A nanobody against an Amycolatopsis anti-sigma factor antagonist

The starting design was a single-domain antibody (VHH) that the model could not seat reliably on its target, an anti-sigma factor antagonist from Amycolatopsis. Every structure and binding outcome described here was computed, and none was measured.

Target sequence, possibly one domain of the protein: MENLRIRVEGSPAGKALILRVEGEVDALTLDRFARQLRQVLACAVAEGAVVLELQQVHFLSCAGAEVLAEAQRRFRELGVPVEVKASRAVLRALQVTGLSKLLSVPPVVA

Starting nanobody: EVQLVESGGGVVQPGGSLRLSCVASRIDLSKNTIAWYRQTPGNQRDWLATINPEGFTVYADSVKGRFTVSRDNAKNTVYLQMNSLRPEDTALYYCRDGPRNYWGQGTLVTVSS

In silico complex, binder last:
Amino acid sequence: MENLRIRVEGSPAGKALILRVEGEVDALTLDRFARQLRQVLACAVAEGAVVLELQQVHFLSCAGAEVLAEAQRRFRELGVPVEVKASRAVLRALQVTGLSKLLSVPPVVA
Amino acid sequence: EVQLVESGGGVVQPGGSLRLSCVASRIDLSKNTIAWYRQTPGNQRDWLATINPEGFTVYADSVKGRFTVSRDNAKNTVYLQMNSLRPEDTALYYCRDGPRNYWGQGTLVTVSS
């Protein structure tokens, strides 16, 4: 079993790409995670919006949090709407690294 | 005046294969993100696959492992290779230059038992 699984789907309306991530973003999986975010960023320009479903991410390293934050900055620069659905582990990692404000975290946590 | 033309559709038995082509005029497909969609009557268009300028590809789960998108830069063409076709793959197939929202006319694929 791989420690990280990544799937991509189109939304029912065809206006968004959905990236579903499950497992752990650590030193062994970081490059795959970063590459997939880059692919989704490139494809989101074609589709217009992105949803990052990270509720099944059980561990996110500080480097992984920085990758997420950089992706959000790139999405904002391109005018691509992005929604992040975070697990507790993801929220904790973003808080510890001081990066939670760089993502539009759902107000349920705040 | 960008034009995208899909071709390669037809009638095929379940389990068969087809390769669709998307040819463009007036844009360099190797420098653009190109996506494939399909549409059945009465439904919205479904995203299938995308290829970006760096050569990265992403696929919808419903077609992952059966469909492959590729590019031939010398021919300014993007392909969709469709294997293990099923009756539910029957649809009108489109390629799209996403940022400019240009669509081709579509090519019809019919998978009949």
């Amino acid at each position: 079993m791989e420690n990280l699984r990544i799937r991509v789907e189109g939304s029912p309306a065809g206006k968004a790409l959905i990236l579903r991530v499950e497992g752990e973003v650590d030193a062994l999986t970081l490059d795959r995670f970063a590459r997939q975010l880059r692919q989704v960023l490139a494809c989101a320009v074609a589709e217009g919006a992105v949803v990052l479903e990270l509720q099944q991410v059980h561990f996110l390293s500080c480097a992984g949090a920085e990758v997420l934050a950089e992706a959000q900055r790139r999405f904002r620069e391109l005018g691509v709407p992005v929604e992040v659905k975070a697990s507790r582990a993801v929220l904790r990692a973003l808080q510890v690294t001081g990066l939670s404000k760089l993502l539009s975290v759902p107000p349920v946590v705040a | 005046e960008v034009q995208l033309v899909e071709s390669g559709g037809g009638v095929v038995q379940p389990g068969g294969s087809l390769r669709l082509s998307c040819v463009a005029s007036r844009i360099d497909l190797s420098k653009n993100t190109i996506a494939w969609y399909r549409q059945t009557p009465g439904n919205q268009r479904d995203w299938l696959a995308t290829i970006n300028p760096e050569g990265f590809t992403v696929y919808a789960d419903s077609v992952k492992g059966r469909f492959t998108v590729s590019r031939d830069n010398a021919k300014n063409t993007v392909y969709l290779q469709m294997n293990s076709l099923r009756p539910e793959d029957t649809a009108l197939y489109y390629c799209r230059d996403g940022p400019r929202n240009y669509w081709g006319q579509g090519t019809l694929v019919t998978v009949s038992s």

Residues are numbered sequentially along each chain, not by an antibody scheme. Every change was to the nanobody, and each mutant was built on and compared with the current lead, initially the starting design.

1. With p.Thr50Ser/p.Val58Tyr, predicted binding was reduced. These CDR2 changes removed a methyl group and swapped a compact aliphatic side chain for a large ring. Neither design had a dependable placement, so contacts could not explain the decline.

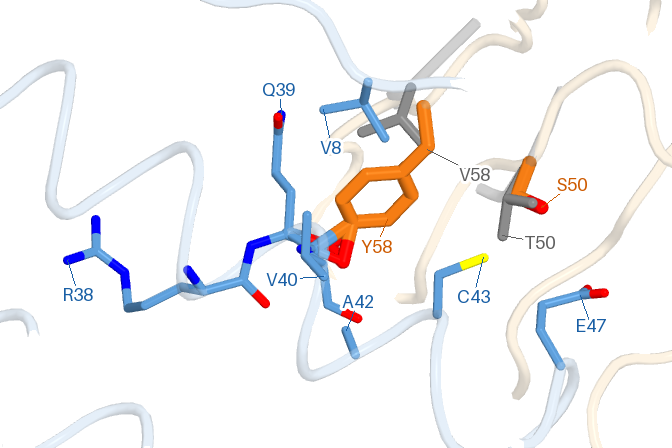
Binder p.Thr50Ser/p.Val58Tyr near target Arg38, Gln39, Val40, Ala42 and Cys43, with old side chains gray, new ones orange and target residues blue. These views use one predicted model apiece and draw its polar contacts as dashes; only those that persist from model to model count as bonds in the text.

2. The CDR1 mutant p.Ala35Asn was less likely to bind, by the model. A polar amide replaced a methyl group, but the docking remained too uncertain to show why that hurt.

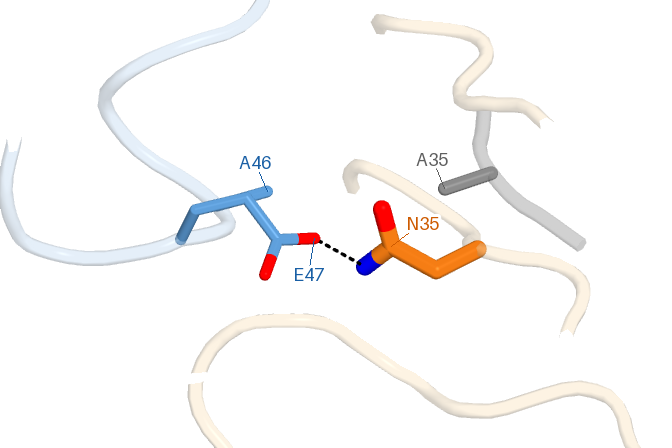
Binder p.Ala35Asn with target Ala46 and Glu47.

3. Computed binding went up with p.Asn101Asp in CDR3. The nanobody now settled into a definite position, although the new carboxylate made no consistent contact with the target. Any benefit of the charge was presumably indirect. This mutant became the current lead.

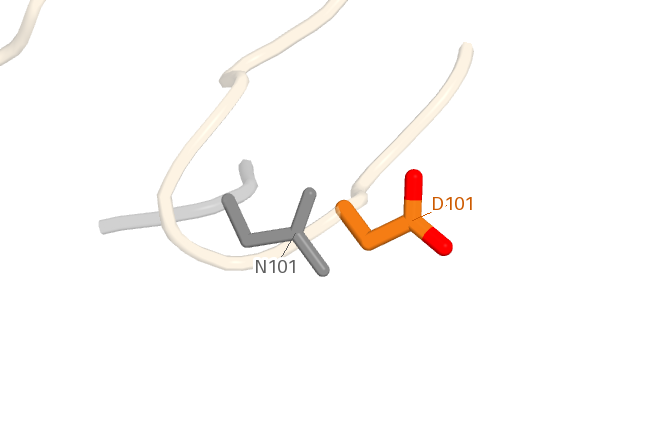
Binder p.Asn101Asp, with no target residue close enough to draw.

4. The CDR3 change p.Pro99Ser was predicted to diminish binding. Proline had only grazed target Ala46, yet with serine the placement became uncertain again. So light a contact offered little explanation, and the loop's shape may have mattered more.

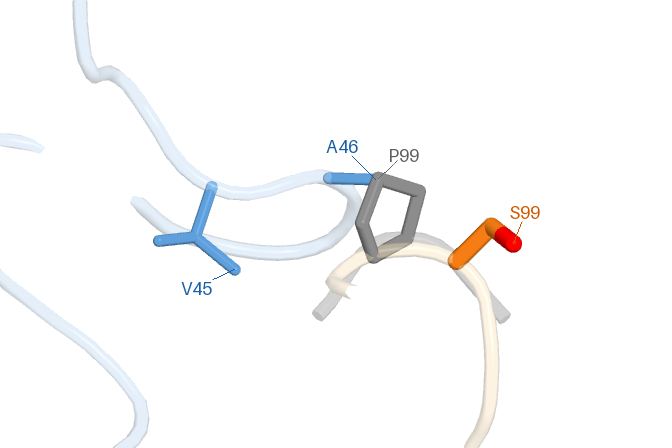
Binder p.Pro99Ser beside target Val45 and Ala46.

5. Predicted binding was essentially unchanged by p.Phe56Leu in CDR2. Both side chains rested against target Ala42, in a helix, suggesting that hydrophobic cover sufficed here without an aromatic ring. The current lead kept phenylalanine.

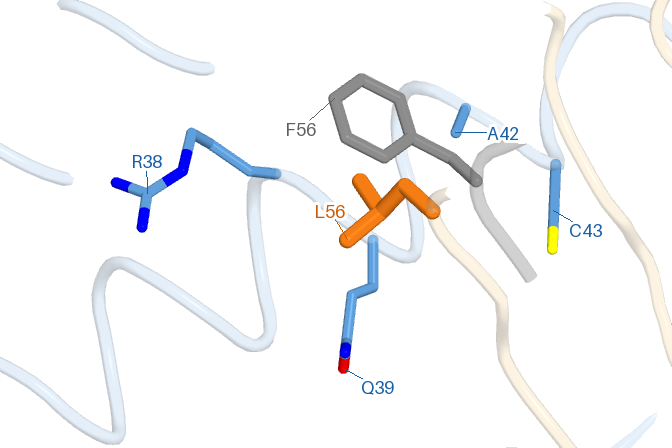
Binder p.Phe56Leu with target Arg38, Gln39, Ala42 and Cys43.

6. With p.Gly98Ile in CDR3, computed binding went down sharply. Glycine had brushed target Ala46, whereas the mutant could not be docked reliably. Isoleucine branches right next to the backbone, which may have been awkward for this loop.

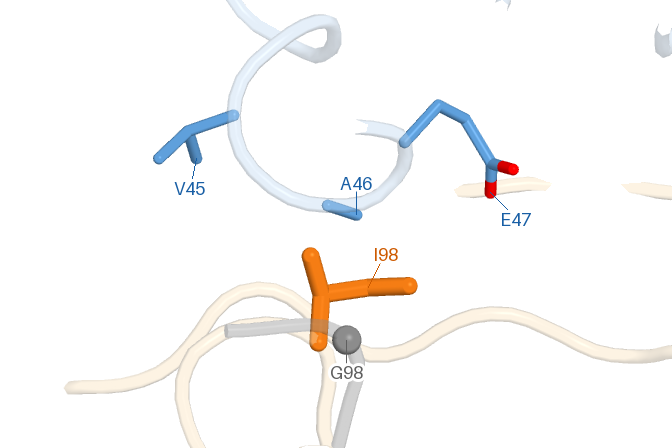
Binder p.Gly98Ile laid onto the earlier design's pose, near target Val45, Ala46 and Glu47.

7. The mutant p.Leu29Ile/p.Gly98Leu was far more likely to bind, by the model. Position 29, in CDR1, had no lasting target contact before or after. Leu98 gave up glycine's light touch on target Ala46, lay against target Val45 and hydrogen-bonded through its backbone to target Lys15. Binder Arg96 and Asp101 also closed against Lys15, despite the arginine's like charge. Two links disappeared: a backbone hydrogen bond between binder Asp61 and target Val8, and a salt bridge between Arg96 and target Glu47. Leucine, branching farther out than isoleucine, plausibly fitted better, though this mutant did not separate the two changes. Both entered the current lead.

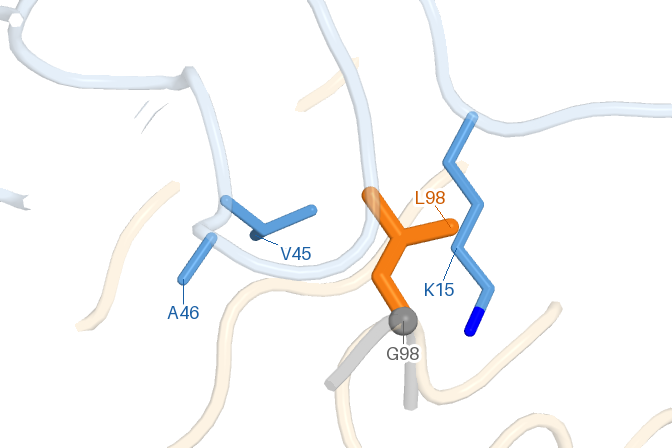
Binder p.Gly98Leu with target Lys15, Val45 and Ala46.

8. Predicted binding was greatly reduced by p.Tyr59Ile in CDR2. The tyrosine had made only a glancing contact with target Val8, too little to explain why the docking became unreliable. Its ring may have supported the nanobody's own structure.

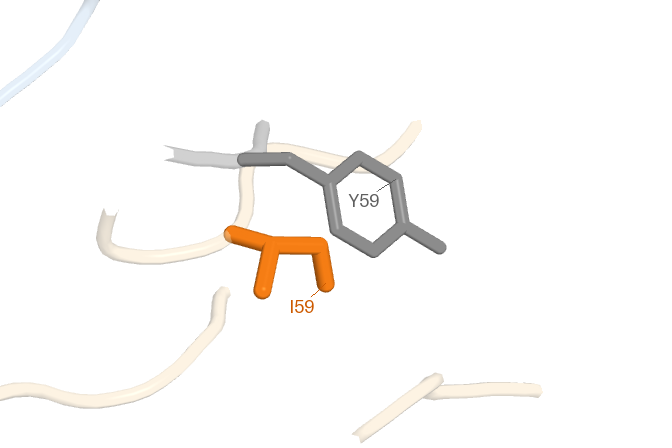
Binder p.Tyr59Ile, with no target residue within drawing range.

9. The CDR2 pair p.Asn52Thr/p.Tyr59Glu was predicted to diminish binding severely. Asn52 had lain against target Ala42 and Cys43 and hydrogen-bonded to the Ala42 backbone, while Tyr59 had skimmed target Val8. No trustworthy placement remained. Since replacing Tyr59 alone had already been costly, threonine's share was unclear.

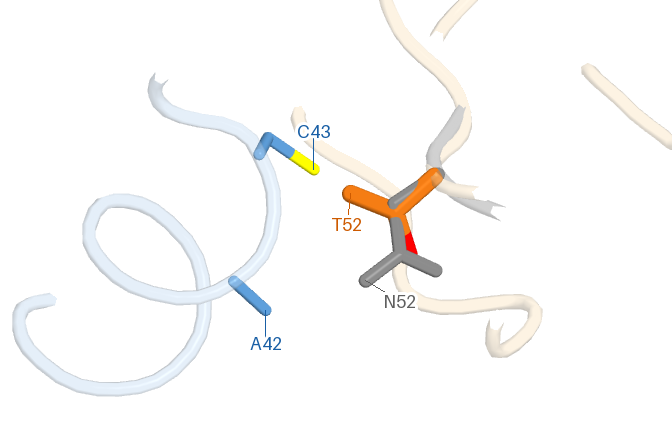
Binder p.Asn52Thr laid onto the earlier design's pose, beside target Ala42 and Cys43.

10. With p.Asn52Ser/p.Pro99Asn, predicted binding was improved. Ser52 stayed against target Ala42 but lost the hydrogen bond and the contact with target Cys43. Pro99 had lightly touched target Lys15 and Glu47, and Asn99 did the same with Val45 and Glu47. Meanwhile, binder Arg45, in the framework, gained contact with target Ala13, and binder Leu98 with Lys15. The gain may have come from this closer seating, though neither change could be credited alone. Both were carried into the current lead.

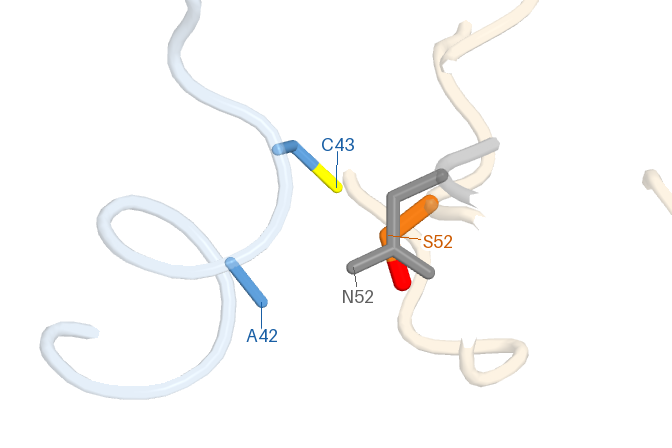
Binder p.Asn52Ser next to target Ala42 and Cys43.

11. Computed binding went down steeply with p.Ser52Asp/p.Leu98Gln. The nanobody adopted a different pose. Position 52 left target Ala42 for a salt bridge with target Arg88. Position 98 left target Lys15 and Val45 to lie against target Lys85 and hydrogen-bond to the backbone of target Ala86. A charge and an amide probably suited the original, largely nonpolar contacts poorly, and the new polar bonds did not compensate.

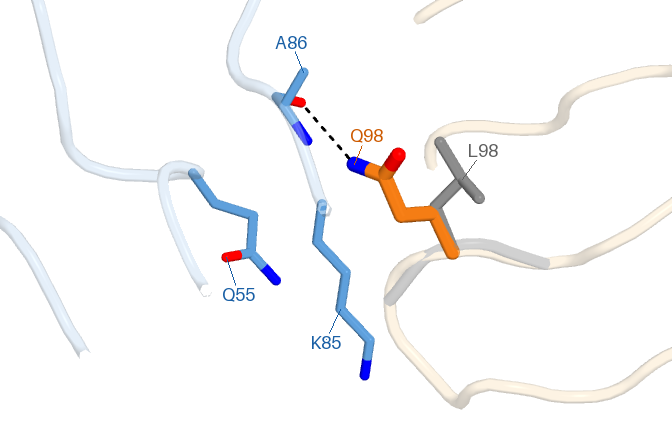
Binder p.Leu98Gln, with the old binder laid onto the new pose, near target Gln55, Lys85 and Ala86.

12. The single change p.Ser52Ile left the nanobody much less likely to bind, by the model. Serine had sat against target Ala42, and with isoleucine no clear placement emerged. A bulky, branched side chain probably crowded the helix.

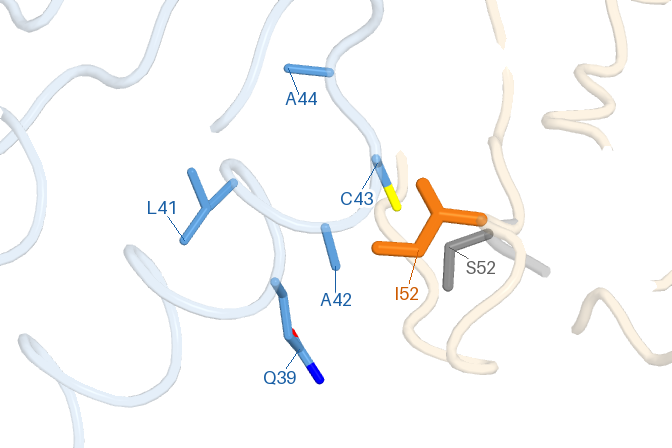
Binder p.Ser52Ile laid onto the earlier design's pose, with target Gln39, Leu41, Ala42, Cys43 and Ala44.

13. For p.Tyr59Met/p.Arg96Tyr, predicted binding was heavily reduced. Arg96, in CDR3, had hydrogen-bonded to the backbone of target Ala13 and Gly14 and lain along target Lys15, while Tyr59 had only grazed target Val8. The mutant had no dependable docking, and either loss could have been responsible.

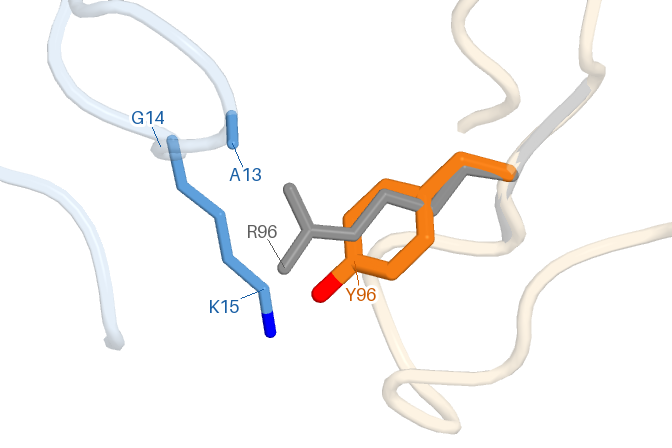
Binder p.Arg96Tyr laid onto the earlier design's pose, with target Ala13, Gly14 and Lys15.

14. The reversion p.Leu98Gly was predicted to diminish binding greatly. Leucine's backbone hydrogen bond to target Lys15 and its contacts with Lys15 and target Val45 gave way to a faint touch on target Ala46. In the binder's framework, Tyr37 lost its contact with target Ala13 and its hydrogen bond to target Gly14, and Arg45 lost its backbone bond to Ala13. This isolated leucine's value and suggested that it steadied the neighboring interface too.

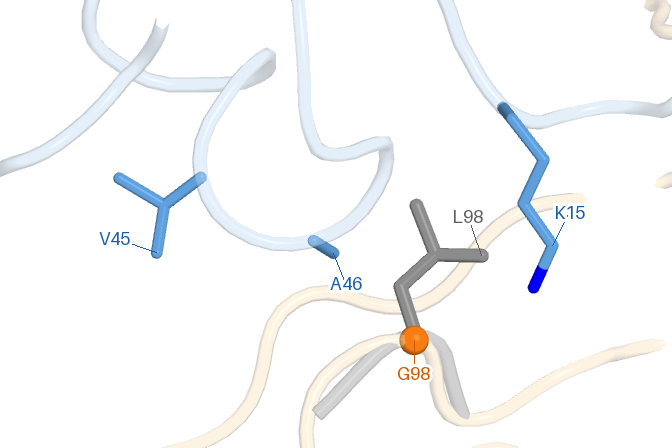
Binder p.Leu98Gly with target Lys15, Val45 and Ala46.

15. Computed binding went far down with p.Asp101Trp. In the current lead, Asp101 both lay against target Lys15 and formed a salt bridge with it. Tryptophan kept the contact but not the bridge, and binder Phe56 lost touch with target Arg38. The negative charge appeared to matter, perhaps partly by offsetting binder Arg96 beside the same lysine.

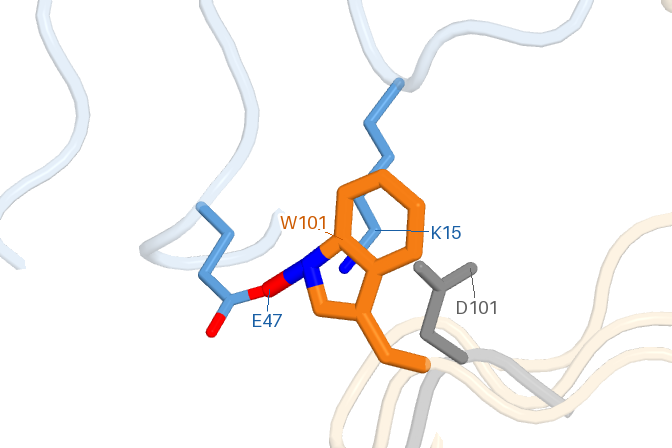
Binder p.Asp101Trp with target Lys15 and Glu47.

16. With p.Arg96His alone, the nanobody was far less likely to bind, by the model. Although histidine should have eased the repulsion from target Lys15, the docking became unreliable. The shorter side chain probably could not reproduce arginine's hydrogen bonds to the backbone of target Ala13 and Gly14.

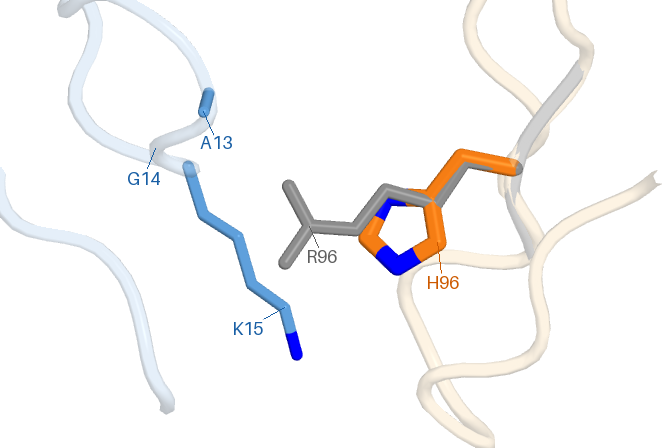
Binder p.Arg96His laid onto the earlier design's pose, near target Ala13, Gly14 and Lys15.

17. Predicted binding was sharply reduced by p.Ser52Pro/p.Arg96Thr. With no convincing placement, neither serine's contact with target Ala42 nor arginine's hold on the target's Ala13–Lys15 loop could be recovered. Proline may have strained CDR2, but losing Arg96 might have been enough.

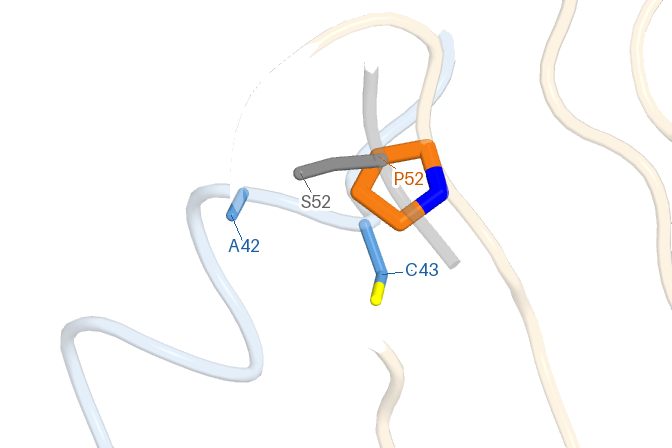
Binder p.Ser52Pro beside target Ala42 and Cys43.

18. Computed binding went down a long way with p.Thr50Ser/p.Arg96Ser. Ser50 met target Cys43 as threonine had, but Ser96 retained none of arginine's contacts with the target loop. Binder Thr33 also lost target Val45, and binder Tyr37 and Arg45 lost target Ala13. This pointed toward the missing arginine, without clearing Ser50.

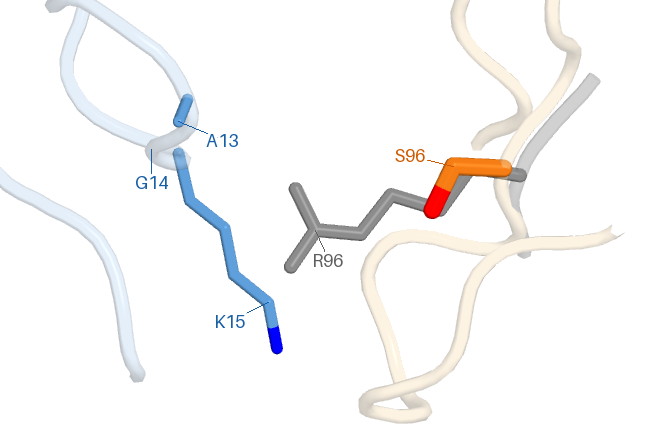
Binder p.Arg96Ser with target Ala13, Gly14 and Lys15.

The best design overall was mutant 10, carrying p.Leu29Ile/p.Asn52Ser/p.Gly98Leu/p.Pro99Asn/p.Asn101Asp. Its predicted binding was greatly improved over the start, and its interface was modelled with confidence.

Final nanobody: EVQLVESGGGVVQPGGSLRLSCVASRIDISKNTIAWYRQTPGNQRDWLATISPEGFTVYADSVKGRFTVSRDNAKNTVYLQMNSLRPEDTALYYCRDLNRDYWGQGTLVTVSS

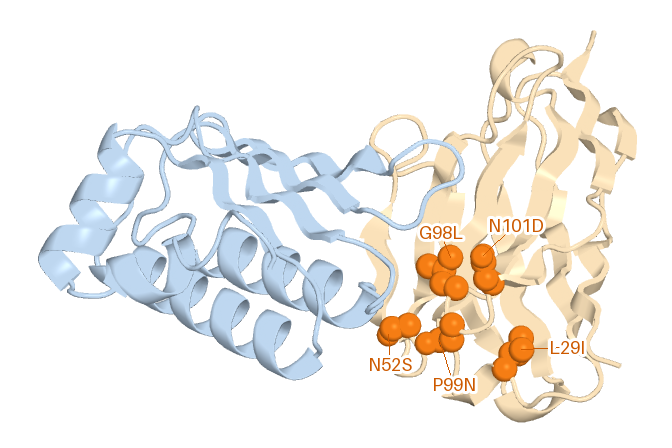
The whole final complex, with the target pale blue, the binder pale orange and side chains that differ from the start as orange spheres.

The predictions favored a binder that gripped the target's Pro12–Lys15 loop with both CDR3 and framework. The best-supported needs were arginine at binder position 96 to hydrogen-bond to the loop's backbone, leucine at 98 to bridge target Lys15 and Val45, and an acidic side chain at 101 to pair with Lys15. Binder Tyr37, Gln44 and Arg45 surrounded the same loop, while binder Trp47 covered target Val8 to Gly10 and Leu17, and binder Asp61 met target Arg7. These framework positions were never varied.

Along the target helix from Arg38 to Cys43, the favored surface was uncharged: binder Thr33 and Thr50 against Cys43, a small residue at 52 and a hydrophobic one at 56 against Ala42, and Val58 against Gln39, Val40 and Cys43. The predictions argued against bulk at binder position 52, glycine or isoleucine at 98, tryptophan at 101, and replacing Arg96. They also favored keeping binder Tyr59, even though it hardly met the target.